Mutating a minibinder against a thiol:disulfide interchange protein

The target was a thiol:disulfide interchange protein from Gammaproteobacteria, one of a family that makes and rearranges disulfide bonds in other proteins. Its site combined an exposed strand edge with a largely nonpolar patch beside the C-terminal helix.

Target sequence: MRIRLSAITLASAMLAAPVMAGDLESAQQQITSKLSKAIPGLEIKAISDSVLPGLFEVQSNNDQMLYVTQDASHFVVGDVYQVAANELVNVTEKKREALRADALNAIPEQDMIVFAPEKTKATITVFTDIDCVYCRKLHQDVPRLNELGIKVRYLAYPRAGLQSPSYSKAVSAWCAGDPQQALTDAKAGKSIPGKTCENSIKAQFELGQKVGVTGTPAIILESGELVRGYLPADSLAKGMGIL

Starting minibinder, 68 residues: MRRRKDVRFRDIADFLRYLRRLARGEVPGAAVLRKKIRLKRDDRGRPYYYAKAYAADGDEDIHVYLLL

Predicted complex (target, then binder):
């Protein structure tokens, strides 16, 4: 007699359940340790699950994706495609797009210079350098983009870096009482008043580098799609499915 | 009038490599908004894959084909 000692224990068995790192956490540790050591120039931006069993997606510098074993003993360089009924889907690029879209959330919209239409159908985010010829050409298209229902959000990307005249112009425009007008004047080649303030331009520049911006203008769609360079407003709208 | 450039491949690796070069800005004169790679059929019912890109100056559409 009896029963009671053995049955109740044993909610304690629930307390003895092992706490183990997940496959992703183990892969993150192994890949970071081994792959960075083997390839010193490799910057690991993200490590995530992949659609390929037994492989993990590793986002590196320059938008390069690797597919790496959990223990980091082997890797493949390239893109993964899904065969669908009437298309090939680049799932690697879809992941790059999702990662870019998420990364843009690090900068609040209030820190951007925004040109909005009356009714927004879509939003683009543009990494811009005030002194870039094609950035100035894109800026001339902003009224047409707004007419088409496209909101334009500017992030600063002074290509010569954070100790350059283009950086100082960006600070003056972002810190102006009317940032839209200051940016427009500066892109038209006009002098603007020198201004300073607490700003996020360094974080904006670093975000551009993180998401694969290598030149300006760089246009990021809501999907996270990256357009490298200038497109006229109507071409961009057609590619977005608005025209 | 927009210009049209047709680029044709018979090798899937060459086709996908070209599309990736477009997306990375590595094709001179192209600024790429890559769309879906779609399966289409010609007038004889022969299948092909198709993708469209835009030229960097905006005056040219780039039509990219994988002939099956």
């Amino acid at each position: 007699m009896r029963i009671r000692l053995s049955a109740i224990t044993l909610a304690s068995a629930m307390l003895a359940a092992p706490v183990m790192a997940g496959d992703l956490e183990s892969a993150q540790q192994q890949i970071t340790s081994k792959l960075s050591k083997a390839i010193p120039g490799l910057e690991i931006k993200a490590i995530s699950d992949s659609v390929l069993p037994g492989l993990f997606e590793v986002q590196s510098n320059n938008d390069q994706m690797l597919y790496v074993t959990q223990d980091a003993s082997h890797f493949v360089v390239g893109d993964v495609y899904q065969v669908a009924a009437n298309e090939l889907v680049n799932v690697t690029e879809k992941k790059r797009e999702a990662l870019r879209a998420d990364a843009l959330n690090a900068i609040p919209e209030q820190d951007m210079i925004v040109f909005a239409p009356e009714k927004t159908k879509a939003t683009i985010t543009v990494f811009t350098d005030i002194d870039c010829v094609y950035c100035r050409k894109l800026h001339q298209d902003v009224p047409r983009l707004n007419e088409l229902g496209i909101k334009v959000r500017y992030l600063a990307y002074p290509r010569a870096g954070l100790q350059s005249p283009s950086y100082s112009k960006a600070v003056s425009a972002w810190c102006a009482g009317d940032p839209q007008q200051a940016l427009t004047d500066a892109k038209a080649g006009k002098s603007i008043p020198g201004k300073t303030c607490e700003n996020s331009i360094k974080a904006q520049f670093e975000l551009g580098q993180k998401v694969g911006v290598t030149g300006t203008p760089a246009i990021i769609l809501e999907s996270g799609e990256l357009v490298r360079g200038y497109l006229p407003a109507d071409s961009l709208a057609k590619g977005m499915g608005i025209l | 009038m927009r210009r049209r450039k047709d680029v044709r491949f018979r090798d899937i690796a060459d086709f996908l490599r070209y599309l990736r070069r477009l997306a990375r800005g590595e094709v001179p004169g192209a600024a790429v908004l890559r769309k879906k790679i779609r399966l289409k059929r010609d007038d004889r019912g022969r299948p092909y894959y198709y993708a469209k890109a835009y030229a960097a100056d905006g005056d040219e559409d780039i039509h990219v084909y994988l002939l099956l």

All structures and changes in binding described here were computed, and none was measured. Each round mutated the reference, meaning the best design up to that point.

Initially, binder Ile37 and Leu39 formed backbone hydrogen bonds with target Leu88 and Asn86, respectively, with binder Tyr49 alongside. Binder Leu16 rested on target Tyr81, and binder Leu33 lay against target Val227, Leu231, Leu236 and Gly239.

Given A31L and L39E, the first variant was expected to fall far short of the reference in binding. It could not be placed reliably on the target. Binder Ala31 had skimmed the target loop from Arg228 to Leu231, where leucine may have been too bulky, while Leu39 had lain against target Asn86. Either crowding at the loop or a new charge at the strand could have been responsible.

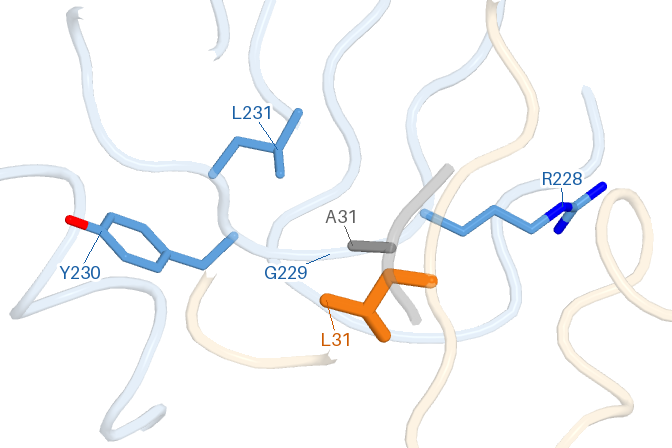
A31L beside target Arg228 to Leu231, with the old side chain in gray, the new one in orange and the target's residues in blue. Each close-up shows one of several predicted models, with close polar atoms joined by dashes; the discussion ignores those that don't recur across predictions.

In round two, I37T with Y54F was detrimental to predicted binding. Binder Thr37 kept the backbone hydrogen bond to target Leu88 but lost the snug fit that isoleucine had against it, while Phe54 moved onto target Gly239. Threonine is smaller and more polar than isoleucine, and plausibly made a poorer partner for a leucine.

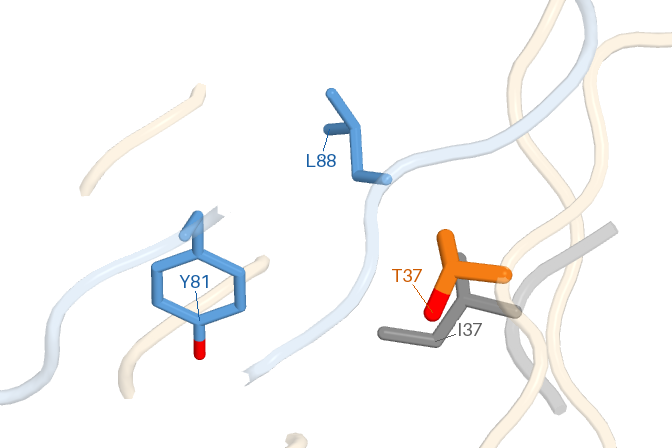
I37T with target Tyr81 and Leu88.

The modelled binding of the next variant, carrying R24E, V32F and A55L, roughly paralleled that of the reference, which was retained. Binder Glu24 turned a glancing contact with target Arg228 into a salt bridge, without evident net benefit, perhaps because exposed ion pairs compete with water. The enlarged side chains at binder positions 32 and 55 still only brushed the target.

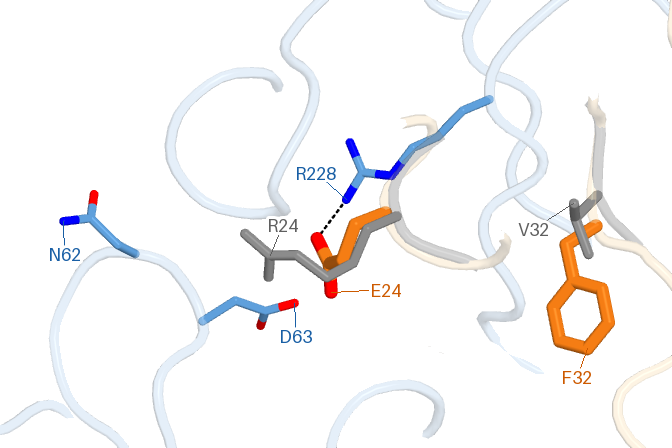
V32F and R24E with target Asn62, Asp63 and Arg228.

I37A and L39N, in round four, were predicted to leave the binder far less able to bind. No dependable arrangement of the complex emerged. Both mutations removed large nonpolar side chains from the segment paired with target Asn86 and Leu88. Backbone hydrogen bonds are generally stronger when sheltered from water, and these side chains may have provided that shelter.

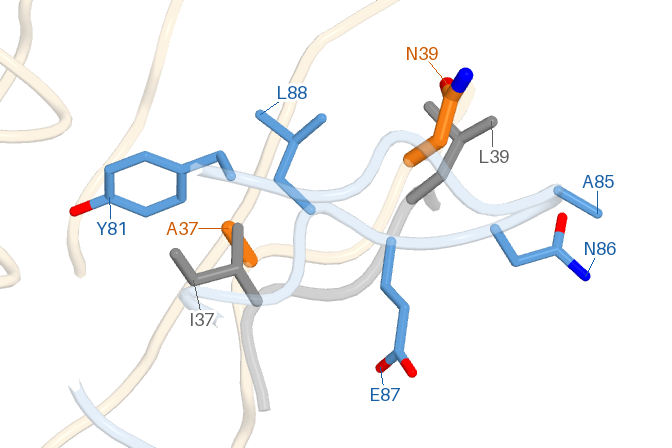
I37A and L39N with target Tyr81 and Ala85 to Leu88.

According to the prediction, the round-five variant with K35Y and Y49V bound worse than the reference. Binder Tyr49 had covered target Glu87 and Leu88, which the shorter valine no longer reached. Tyr35 only grazed target Asn90, and a new salt bridge from binder Arg34 to target Glu225 did not make up the difference. The missing ring at position 49 seemed the likelier cause.

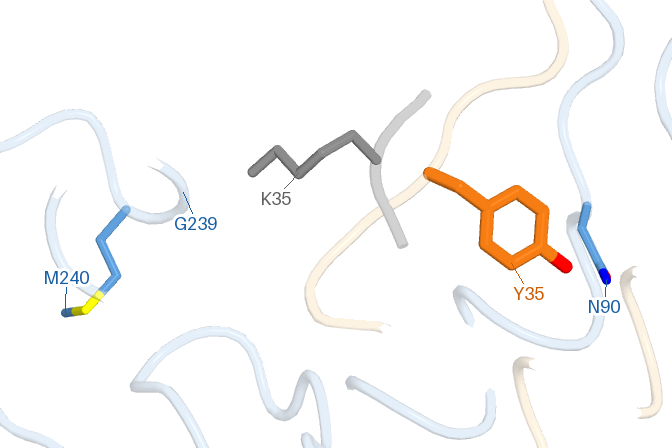
K35Y with target Asn90, Gly239 and Met240.

With L16F, R24L and K36D introduced in round six, computed affinity fell. Binder Phe16 reached target Leu88 as well as Tyr81, Leu24 stayed peripheral, and Arg38 gained a salt bridge to target Glu87. Asp36, however, lost the slight contact that lysine had made with Glu87. An acid near that glutamate may have been unfavorable, although the contacts did not clearly explain the decline.

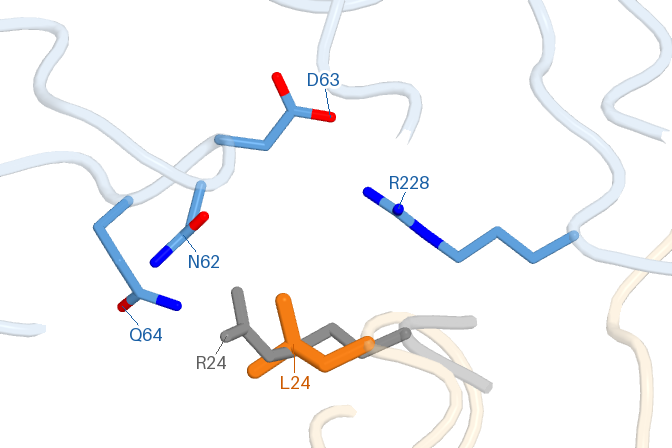
R24L with target Asn62, Asp63, Gln64 and Arg228.

Round seven combined R17D, K36P and I37P, and the variant was expected to fall short of the reference. Binder position 17 stayed clear of the target, while Pro36 settled against target Glu87 and Val89. Pro37 preserved the backbone hydrogen bond to target Leu88, presumably through its carbonyl, since proline has no amide hydrogen, but lost the close side-chain fit. Adjacent prolines may have constrained the loop awkwardly.

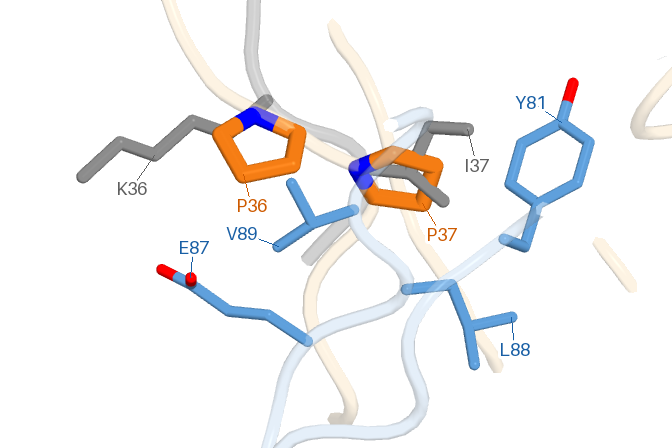
I37P and K36P with target Tyr81, Glu87, Leu88 and Val89.

For predicted binding, K35A with Y54F was about neutral in round eight, and the reference stood. Binder position 35 made no lasting contact as lysine or alanine, and Phe54 again lay on target Gly239. Since Y54F was tolerated here, the loss in round two more probably came from I37T.

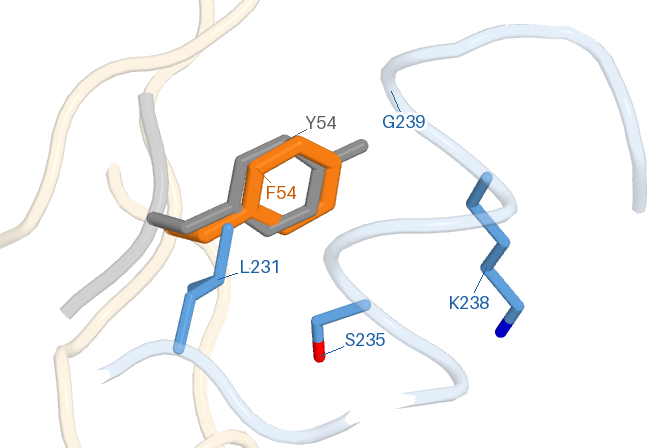
Y54F with target Leu231, Ser235, Lys238 and Gly239.

In round nine, the variant bearing R2D, R20A and Y49L greatly underperformed the reference in modelled binding. Its position on the target became uncertain. The original binder residues had supplied a hydrogen bond from Arg2 to target Ser235, a salt bridge from Arg20 to target Asp79, and the Tyr49 ring over target Glu87 and Leu88. The losses could not be separated, but this was another setback involving Tyr49.

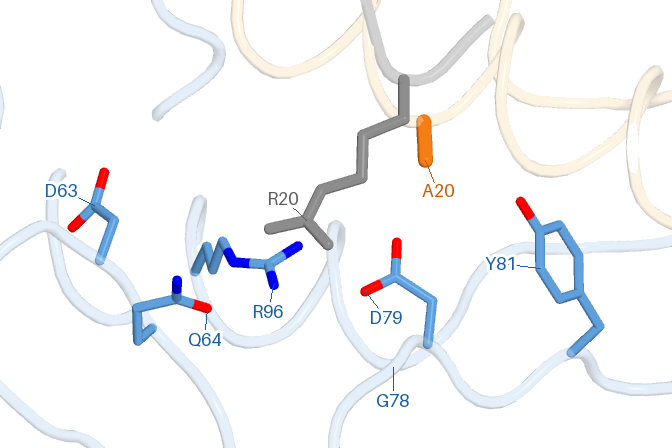
R20A with target Asp79, Tyr81, Arg96 and their neighbors.

R20V, A23R and R34K, in round ten, were predicted to leave the binder less able to bind. Binder Val20 gave up the salt bridge to target Asp79 and kept only faint contact there. Arg23 reached much farther than alanine, forming a salt bridge with target Glu93, while position 34 remained marginal. Binder Arg24 now lay near target Arg96, and that repulsion may have contributed.

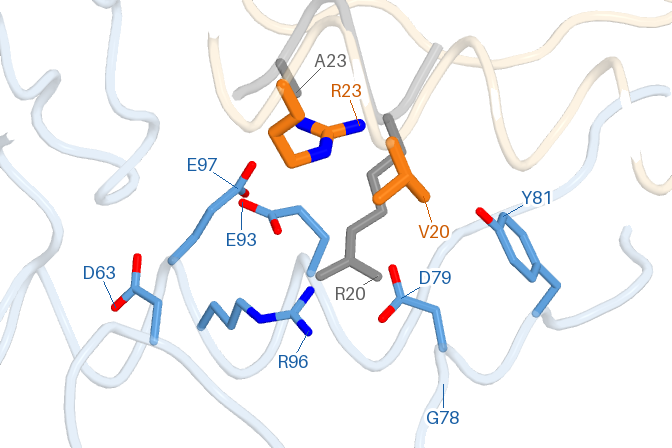
A23R and R20V with target Asp79, Tyr81, Glu93 and Arg96.

The prediction for round eleven was that V32L, L33K and A56D together gave weaker binding than the reference. Binder Lys33 abandoned the close fit of leucine on the nonpolar patch around target Val227, and Leu32 lost touch with the target. The binder shifted, with Asp56 forming a backbone hydrogen bond to target Tyr230. The cost of bringing a charge to that patch was a plausible explanation.

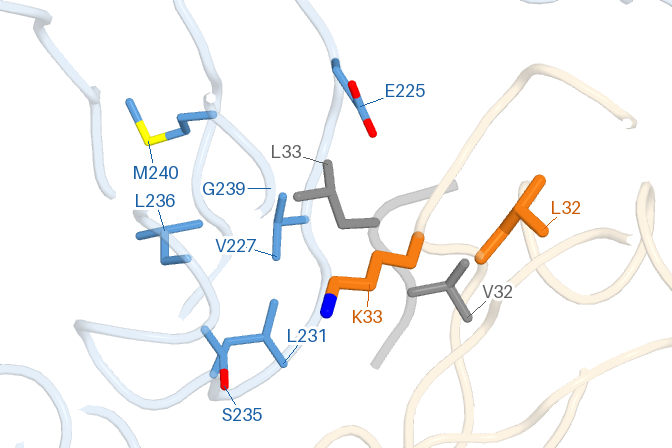
L33K and V32L with target Val227, Leu231, Leu236 and Gly239.

With R20E, A23R and A55V introduced in round twelve, predicted affinity rose, and the variant became the reference. Binder Arg23 again paired with target Glu93, Val55 drew away from the target, and Asp57 came against target Tyr134. Glu20 traded the salt bridge with target Asp79 for an apparent repulsion, so the contacts explained the gain poorly. The old bridge was evidently dispensable, and because A23R had also appeared in round ten, it did not ensure improvement by itself.

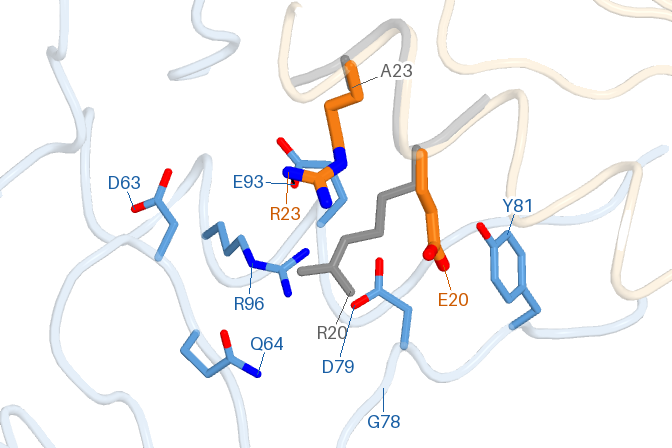
A23R and R20E with target Asp79, Tyr81, Glu93 and Arg96.

Given R8Y, A31G and R34V, the round-thirteen variant was expected to surpass the reference, and all three were carried forward. Binder Ala31 had by then rested on target Leu231, whereas Gly31 made a backbone hydrogen bond with target Tyr230. Glycine's flexibility and lack of a side chain may have let the backbones approach, consistent with the result for leucine in round one. Tyr8 stayed off the interface and Val34 just brushed target Glu225. Binder Glu20 gained a hydrogen bond to target Asn90, while Arg23 lost its salt bridge.

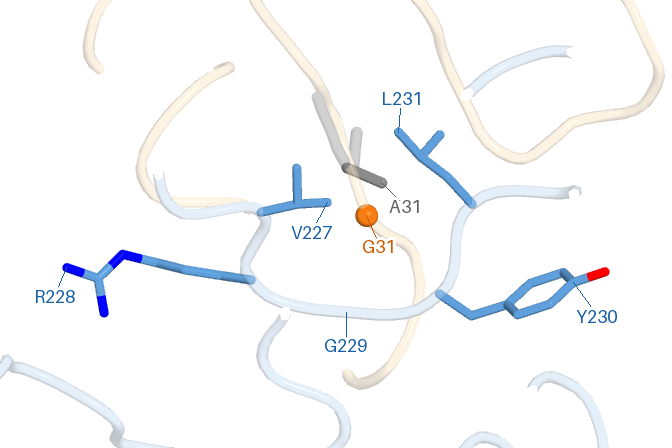
A31G with target Val227 to Leu231, including Tyr230.

In round fourteen, R2Q with L16Y was detrimental to computed binding. Binder Gln2 escaped the like charge of target Lys238 but found no partner. Tyr16 kept leucine's contact with target Tyr81 and added a hydrogen bond to the backbone of target Asp79. Elsewhere, hydrogen bonds from binder Glu20 to target Asn90 and from binder Gly29 to target Tyr230 disappeared. The larger ring may have displaced the binder slightly.

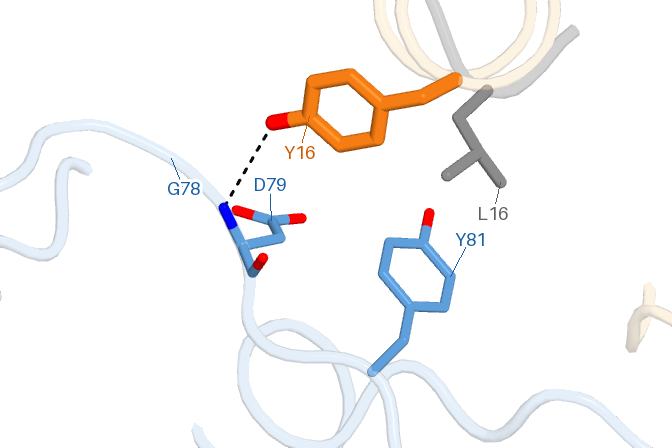
L16Y with target Gly78, Asp79 and Tyr81.

In round fifteen, the variant with A30E and I37P outperformed the reference in predicted binding and replaced it. Binder Ala30 had only skirted the target loop around Gly229, but Glu30 reached target Tyr134, lying against it and forming a hydrogen bond, for which a carboxylate suits a tyrosine hydroxyl. Unlike in round seven, Pro37 kept both the backbone bond and the close fit with target Leu88. Its neighbor, still Lys36, gained a salt bridge with target Glu87.

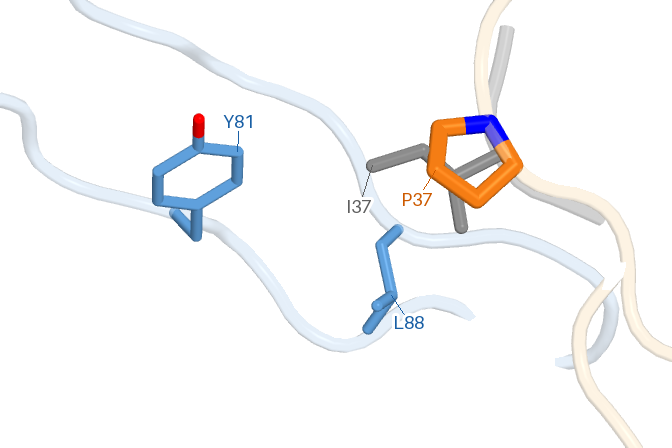
I37P with target Tyr81 and Leu88.

R23A and E30A, in round sixteen, restored two starting residues and were predicted to leave the binder less able to bind. Binder Ala30 lost the contacts with target Tyr134, and Tyr54 slipped off target Ser235. Arg23 had been touching the target only lightly, so the loss of Glu30 was the more probable cause, though neither was tested alone.

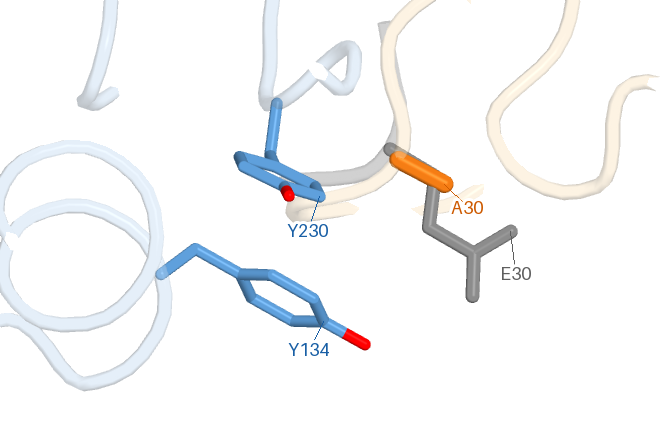
E30A with target Tyr134 and Tyr230.

The best design was therefore that of round fifteen, carrying R8Y, R20E, A23R, A30E, A31G, R34V, I37P and A55V. It was predicted to bind far better than the starting design, through a confidently modelled interface.

Final sequence: MRRRKDVYFRDIADFLRYLERLRRGEVPGEGVLVKKPRLKRDDRGRPYYYAKAYVADGDEDIHVYLLL

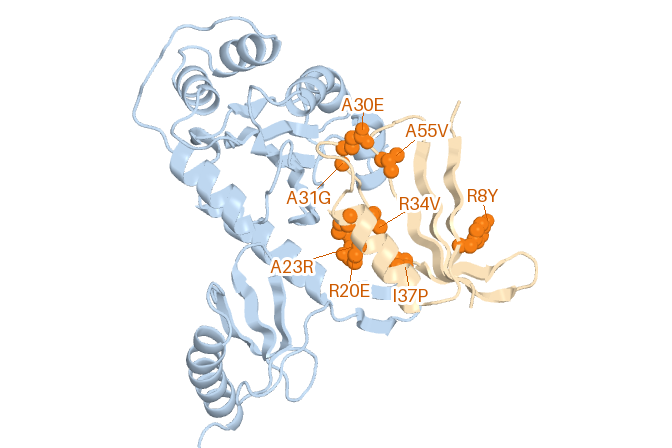
The whole final complex, with the target in pale blue, the binder in pale orange and the side chains that differ from the start as orange spheres.

Taken together, the predictions favored a binder that held both the strand edge and the region around target Tyr230. At the strand, they favored backbone pairing supported by nonpolar side chains: isoleucine or a well-seated proline at binder position 37, leucine at 39, tyrosine at 49, and leucine at 16 against target Tyr81. Binder Lys36 and Arg38 complemented target Glu87, and binder Glu20 offered hydrogen bonds to target Tyr81 and Asn90. In the other region, they favored glycines at binder positions 29 and 31 bonding to the Tyr230 backbone, glutamate at 30 reaching target Tyr134, leucine at 33 on the nonpolar patch, and an aromatic ring at 54 over target Gly239.

The changes to avoid, all inferred from combined mutations, were bulk at binder position 31, charge at 33, alanine or threonine at 37, polar residues at 39, consecutive prolines at 36 and 37, an aromatic ring at 16 and loss of the ring at 49. An extra salt bridge was not in itself a dependable sign of better predicted binding.